Shaping a nanobody against a Burkholderia four-helix bundle protein

The surface this nanobody covers is a patch of helices and loops on a ClbS/DfsB family four-helix bundle protein from an unclassified Burkholderia. Aromatic rings share the patch with polar and charged side chains.

The target sequence: MAIPQTRQELLDAIRTTYEKLAADLAGVPPERAREATLEGHARGTRMSAADLVAYLIGWNQLVLKWCDASAHGRPVDFPDTGYKWNELGRLAQKFYADHAHDDYPGLLHRFADVHARIVSLVERETDESLYGARWYEKYTLGRMIQFNTSSPYANARARLRKWKKAHGIT

The starting nanobody: QVQLVESGGGLVQAGGSLRLSCVVSGSIDELVIMGWYRQAPGKQRELVAAINDFGSTKYVDSVKGRFTISKDNAKKTVYLQMNSLKPEDTADYFCNLSFLRDESNDVWGQGTQVTVSS

The two are predicted to dock like this:
Amino acid sequence: MAIPQTRQELLDAIRTTYEKLAADLAGVPPERAREATLEGHARGTRMSAADLVAYLIGWNQLVLKWCDASAHGRPVDFPDTGYKWNELGRLAQKFYADHAHDDYPGLLHRFADVHARIVSLVERETDESLYGARWYEKYTLGRMIQFNTSSPYANARARLRKWKKAHGIT
Amino acid sequence: QVQLVESGGGLVQAGGSLRLSCVVSGSIDELVIMGWYRQAPGKQRELVAAINDFGSTKYVDSVKGRFTISKDNAKKTVYLQMNSLKPEDTADYFCNLSFLRDESNDVWGQGTQVTVSS
């Protein structure tokens, strides 16, 4: 999938990658969703399908948090308050823990809800606000949103499909 | 496919300086960590320095204050500036690229030799 360069391309990427991933997530039996047999994002770690959904919710919520703080002139703590970019393994563990007691169908609903909020966020932006200037470090706002939405959605789907094949889930 | 090509190694006197370069070829659409590792004869490969796409750096204690990792995004190049070199810095130096959100899938260069004479 090409890197989005406009608001409409970003919306299309977010919607399309979400829809494909959500369909595959729905095919995971709830009783298997907590099996910690997927490769984690950090080297040498494992996660479950539910952890993967919690991870995606966490990143989507951070995008919303960043944009809200920025829109109100407040400082933005990247990637999150108390975390540095070289501590993403710690941050992933926090996301898993935040949802450790959610049942799988409920977790899928939370993901749908946060995804809808991401779409609404992007719909309120323009090509200029998303791509007209650097927003964080060398990156535009549109690029930062894409890094934390459509790109991880596509990666998650690839991981999930590999896991389903290895574990006999169709 | 992504490839890494190191250069800048060689023979240098103790106290001297070298700058290693690692040129990245191919397209990278994801956030990455670039690093330098080294391996001395009879030892395991060890991290020397790393830098991610957000500018966060990490160094092994033995090189702090002497070595600096940096990136030139326009040239798709990562550098290791090595100052105040010591004989114990003698090793093969390898460039590494890993993905910030998928660290088990990484790419290695072929290495460049650094020899520090006393």

Every structure and every effect on binding described here comes from computation, with no experiment behind it. Residues are numbered sequentially along each chain, not by an antibody scheme, and CDR1, CDR2 and CDR3 are the nanobody's binding loops. Each mutant is made from the best design so far and compared with it.

What happens with S56A in CDR2 and S98A in CDR3, where Ser56 only grazes the target's Trp85 and Asn86 and Ser98 has no lasting contact? The mutant outperforms the starting design in silico, and both replacements are kept. Ala56 settles against those same residues, while Ala98 brushes the target's Arg43. A methyl group may suit the tryptophan ring better than a hydroxyl does, though neither replacement is tested alone.

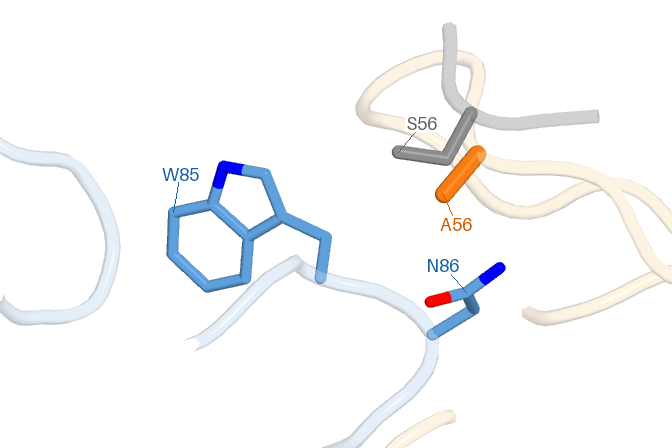
S56A beside the target's Trp85 and Asn86, with the old side chain in gray, the new one in orange and target residues in blue. Dashes in these pictures mark polar contacts in a single prediction; the text goes by what most predictions agree on, which may be fewer bonds.

How does CDR3 respond to L100N and D106R, given that Leu100 rests on the target's Leu88 and Asp106 forms a salt bridge with its Arg43? In silico, this pair underperforms by a wide margin and is dropped. No reliable binding pose emerges. Both a polar amide against leucine and a positive charge facing arginine are plausible causes.

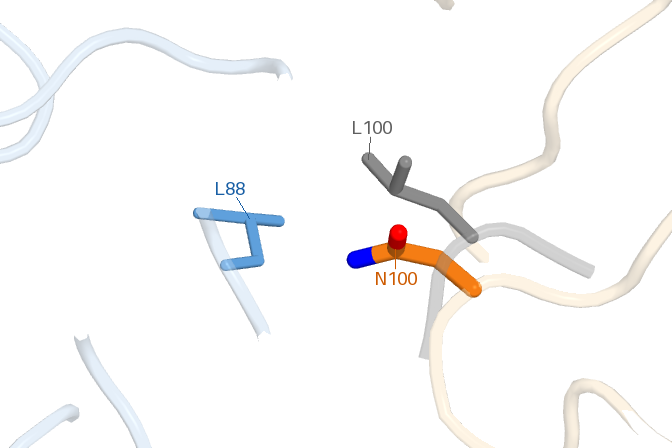
L100N next to the target's Leu88.

Lys58 in CDR2 lies against the target's Asn86 and hydrogen-bonds to its backbone, so what does K58H do? It underperforms heavily in silico, and lysine stays. His58 makes no lasting contact, the binder's Ala56 slips off the target's Trp85, and the binder's Glu30 loses a hydrogen bond to the target's Ser151. Histidine probably lacks the reach to hold this edge of the interface.

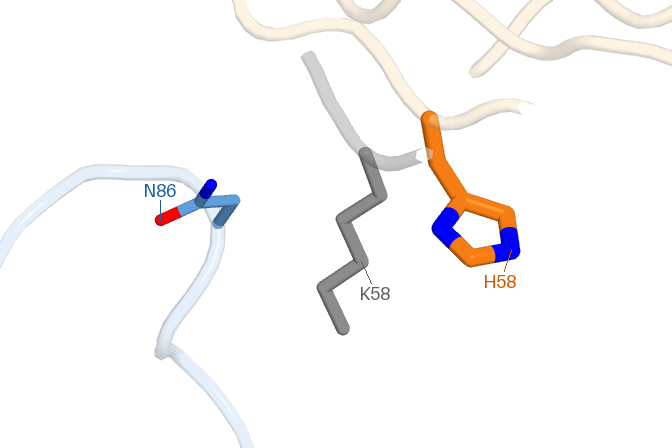
K58H next to the target's Asn86.

What about D102W, at a CDR3 aspartate that hydrogen-bonds to the target's Asn155 and forms a salt bridge with its Arg159? The mutant greatly underperforms in silico and is set aside. Trp102 lies against the target's His41, Asn155 and Arg159, but the salt bridge is gone, as is the bond from the backbone of the binder's Arg101 to Arg159. Extra bulk seems a poor exchange for a matched charge.

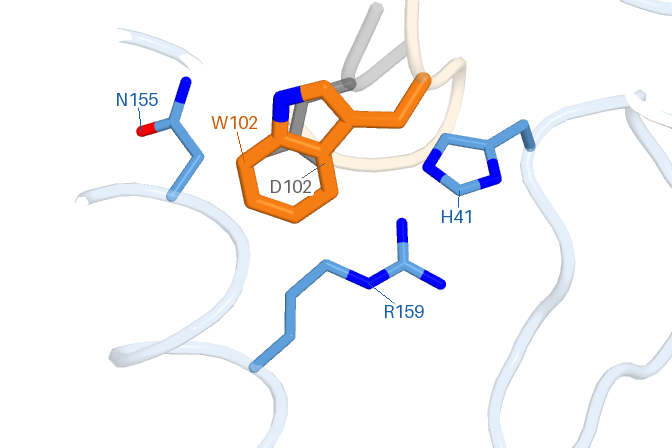
D102W among the target's His41, Asn155 and Arg159.

What if F54W, D102Y and D106E arrive together? Phe54 in CDR2 nestles among the target's Trp85, Tyr136, Tyr139 and Met144, while CDR3's Asp102 and Asp106 pair with the target's Arg159 and Arg43, respectively. The combination underperforms severely in silico and is discarded. With no dependable pose to inspect, crowding at position 54 and the lost charge at 102 are only suspects.

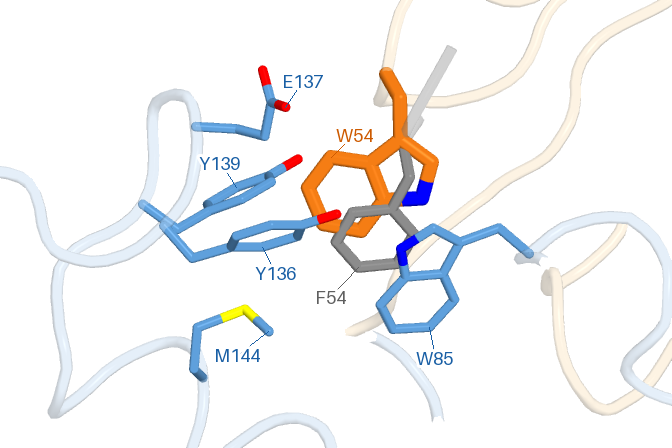
F54W with the target's Trp85, Tyr136, Glu137, Tyr139 and Met144.

How does L100K fare alone, replacing the CDR3 leucine that meets the target's Leu88? It underperforms sharply in silico, so Leu100 remains. The mutant cannot be placed on the target with confidence. As with asparagine earlier, the likely trouble is a water-loving group at a hydrophobic contact.

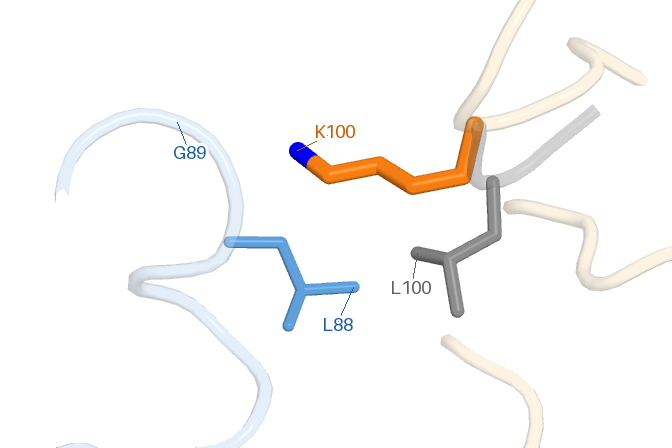
L100K near the target's Leu88 and Gly89.

What comes of pairing F54W, in the aromatic cluster, with R101A? Arg101 in CDR3 leans on the target's Trp59 and has hydrogen bonds with its Asn148, its Arg159 and the backbone of its Phe147. By a large margin, the mutant underperforms in silico, and neither replacement is kept. Trp54 retains the partners of Phe54, whereas Ala101 only skims the target's His41, Tyr55 and Arg159. That suggests a cost to emptying position 101, although the tryptophan may contribute.

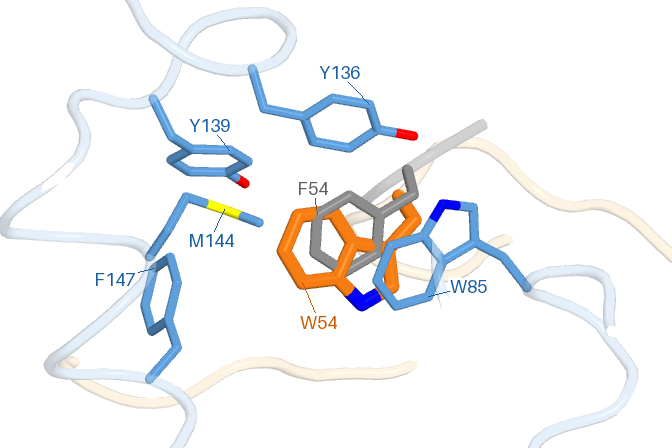
F54W among the target's Trp85, Tyr136, Tyr139, Met144 and Phe147.

Where do D29T, L100I and D106S lead? Asp29 in CDR1 touches the target's Ile3 and bonds through its own backbone to the target's Arg143, while Leu100 and Asp106 still meet the target's Leu88 and Arg43. The mutant roughly matches the best design so far in silico and is not adopted. Thr29 preserves the old contacts, Ile100 sits more loosely, and Ser106 hydrogen-bonds to Arg43. The binder's Arg101 also gains contact with the target's Tyr55, so gains and losses may cancel.

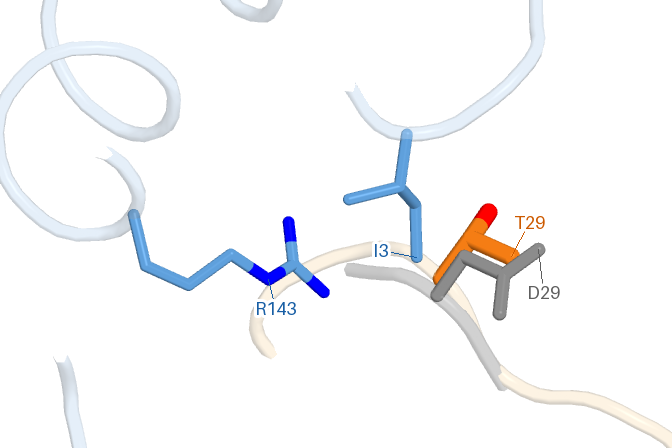
D29T beside the target's Ile3 and Arg143.

What do R101Q and N105L do to CDR3, replacing the arginine on the target's Trp59 and an asparagine with no stable partner? Together they outperform the best design so far in silico, and both carry forward. Gln101 holds on to the target's Trp59 and Asn148 and adds its Tyr55, while Leu105 reaches its Asn155. Several hydrogen bonds disappear, but the binder's Phe99 now also meets Asn155, and its framework Tyr37 engages the target's Arg43. Position 101 apparently can do without a positive charge, though the credit cannot be divided.

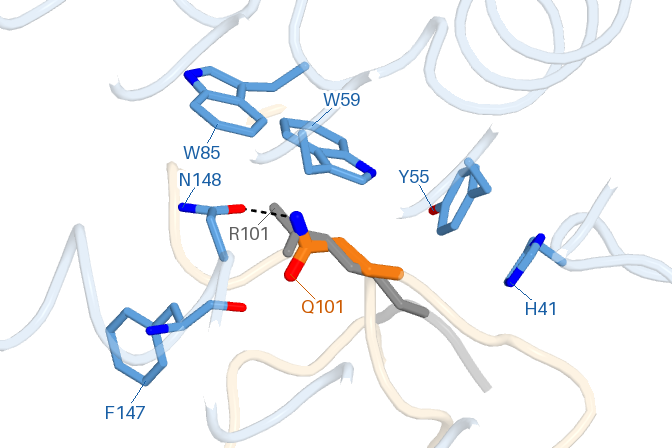
R101Q with the target's His41, Tyr55, Trp59, Trp85, Phe147 and Asn148.

What follows from N96E, D102E and E103Y, all in CDR3? Asn96 hydrogen-bonds to the target's Arg43, Asp102 contacts its His41 and Arg159, and Glu103 bonds to the backbone of its His41 and Arg43. In silico the mutant underperforms badly, and it goes no further. Glu96 and Glu102 form salt bridges with Arg43 and Arg159, but Tyr103 merely rests on Arg43, and the binder's Ser104 loses its contacts. The missing backbone bonds may matter more than the added charge pair.

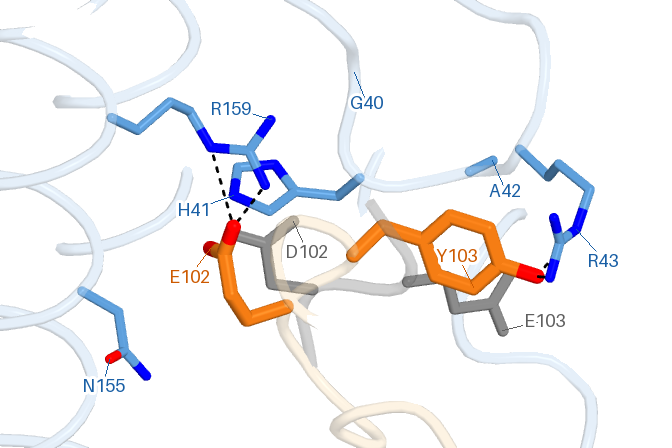
E103Y and D102E with the target's Gly40 to Arg43, Asn155 and Arg159.

How about A56L, F99H and D102I, where Ala56 sits on the target's Trp85 and Asn86, Phe99 on its Asn155, and Asp102 pairs with its Arg159? This set strongly underperforms in silico and is left behind. Leu56 keeps the same neighbors and His99 hydrogen-bonds to Asn155, but Ile102 cannot form a salt bridge. The binder's Tyr37 and Asn52 also lose contacts. Losing the aspartate is a plausible cause, given how D102W fares alone.

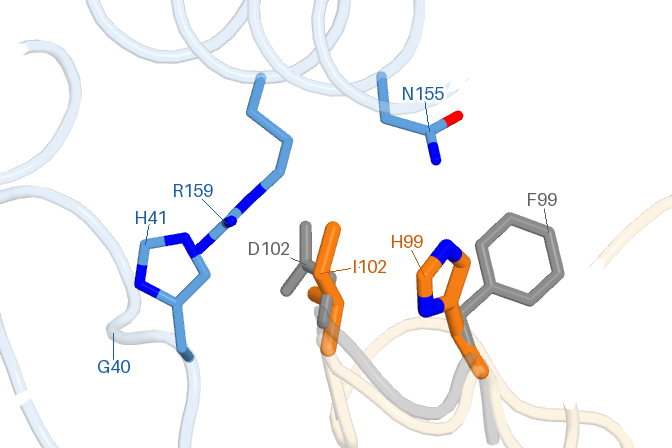
D102I and F99H with the target's Gly40, His41, Asn155 and Arg159.

Ser104 in CDR3 touches the target's Glu39 and hydrogen-bonds to its Arg159, so what does S104D bring? Performance in silico is about level, and serine stays. Asp104 gains a salt bridge with Arg159 but puts its negative charge near Glu39. Attraction and repulsion probably offset each other.

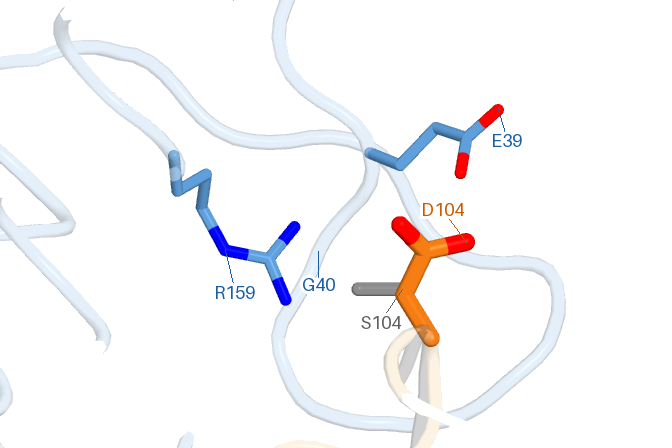
S104D near the target's Glu39, Gly40 and Arg159.

What is the effect of E30D with A56G? Glu30 in CDR1 lightly brushes the target's Phe147, Ser151 and Asn155, and Ala56 lies on its Trp85 and Asn86. The mutant essentially ties in silico, leaving the best design so far unchanged. Asp30 gains a hydrogen bond to Asn155 while Gly56 loses touch with the target, which may be an even trade.

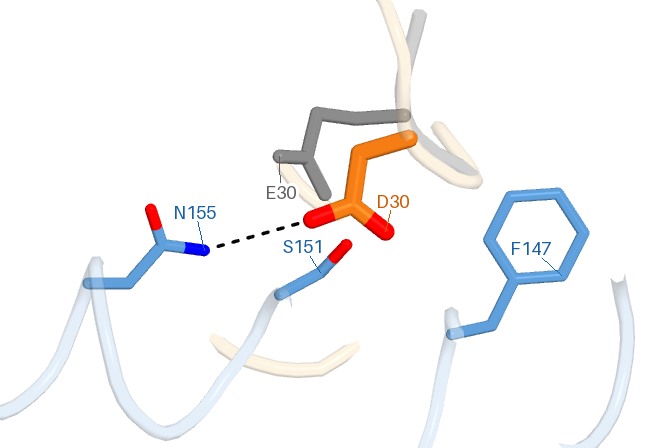
E30D beside the target's Phe147, Ser151 and Asn155.

What does L31E do to CDR1, where Leu31 lies against the target's Tyr139 and Phe147? The mutant underperforms drastically in silico, and leucine is retained. There is no trustworthy pose, but burying a carboxylate against these rings would probably strip away its water without supplying a charged partner.

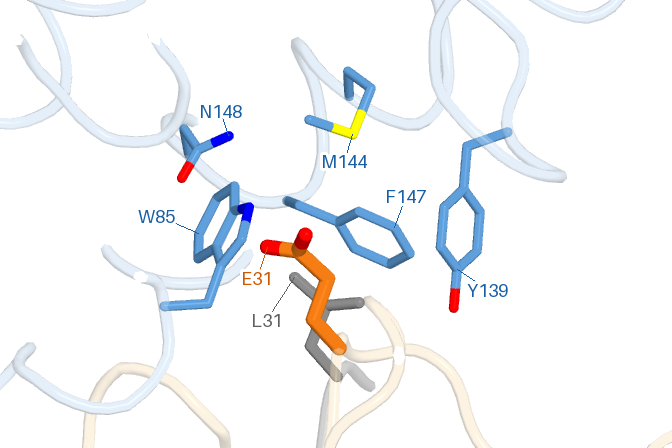
L31E with the target's Trp85, Tyr139, Met144, Phe147 and Asn148.

How does D106S fare by itself, at the CDR3 aspartate paired with the target's Arg43? It outperforms the best design so far in silico and is kept. Ser106 only grazes Arg43, and over in CDR1, Asp29 gains a hydrogen bond to the target's Gln146. The local contacts do not explain the gain. The earlier tie involving this replacement came with other changes and a different CDR3, so context may matter.

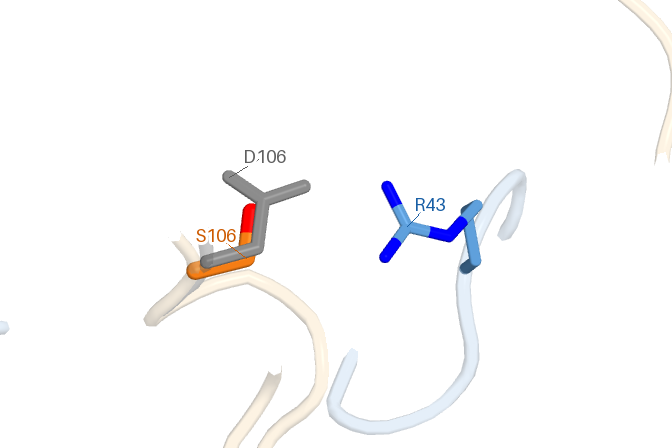
D106S next to the target's Arg43.

What results from E30D, G55D and F99L, one in each loop? Glu30 now hydrogen-bonds to the target's Asn155, Phe99 rests on that same residue, and Gly55 has no persistent contact. In silico, the mutant outperforms the best design so far, and all three replacements stay. Asp30 keeps the hydrogen bond, Asp55 finds no steady partner, and Leu99 scarcely reaches Asn155. The binder's Lys58 loses its bond to the backbone of the target's Asn86 but still lies against that residue. These contacts offer no clear reason for the improvement.

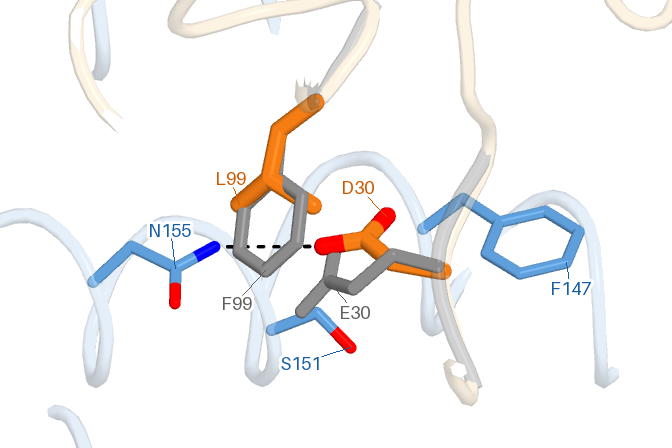
E30D and F99L with the target's Phe147, Ser151 and Asn155.

That mutant is the best overall, carrying E30D, G55D, S56A, S98A, F99L, R101Q, N105L and D106S. It far outperforms the starting nanobody in silico, and its interface is predicted with confidence.

The final sequence: QVQLVESGGGLVQAGGSLRLSCVVSGSIDDLVIMGWYRQAPGKQRELVAAINDFDATKYVDSVKGRFTISKDNAKKTVYLQMNSLKPEDTADYFCNLALLQDESLSVWGQGTQVTVSS

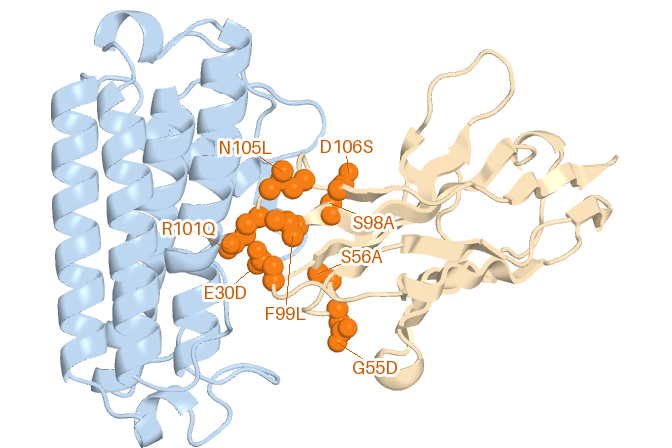
The whole final complex, with the target in pale blue, the binder in pale orange and side chains that differ from the start as orange spheres.

Against this target, the predictions favor hydrophobic anchors from all three loops: Leu31 on the target's Tyr139 and Phe147, Phe54 among its Trp85, Tyr136, Tyr139 and Met144, and Leu100 on its Leu88. Around these, they favor polar side chains of suitable reach: Lys58 at the target's Asn86, Gln101 by its Tyr55, Trp59 and Asn148, Asp102 paired with its Arg159, and Glu103 along the backbone of its His41 and Arg43. The evidence for binder positions 54, 101 and 103 comes only from combined replacements, as does that for Ala56 and Leu105.

The predictions argue against a charge at binder positions 31 or 100, histidine at 58, replacing Asp102, and probably cutting position 101 down to alanine. Salt bridges are best judged individually: the one at 102 appears important, adding one at 104 beside the target's Glu39 brings no predicted gain, and at 106 a small, neutral serine is favored over the charge pair.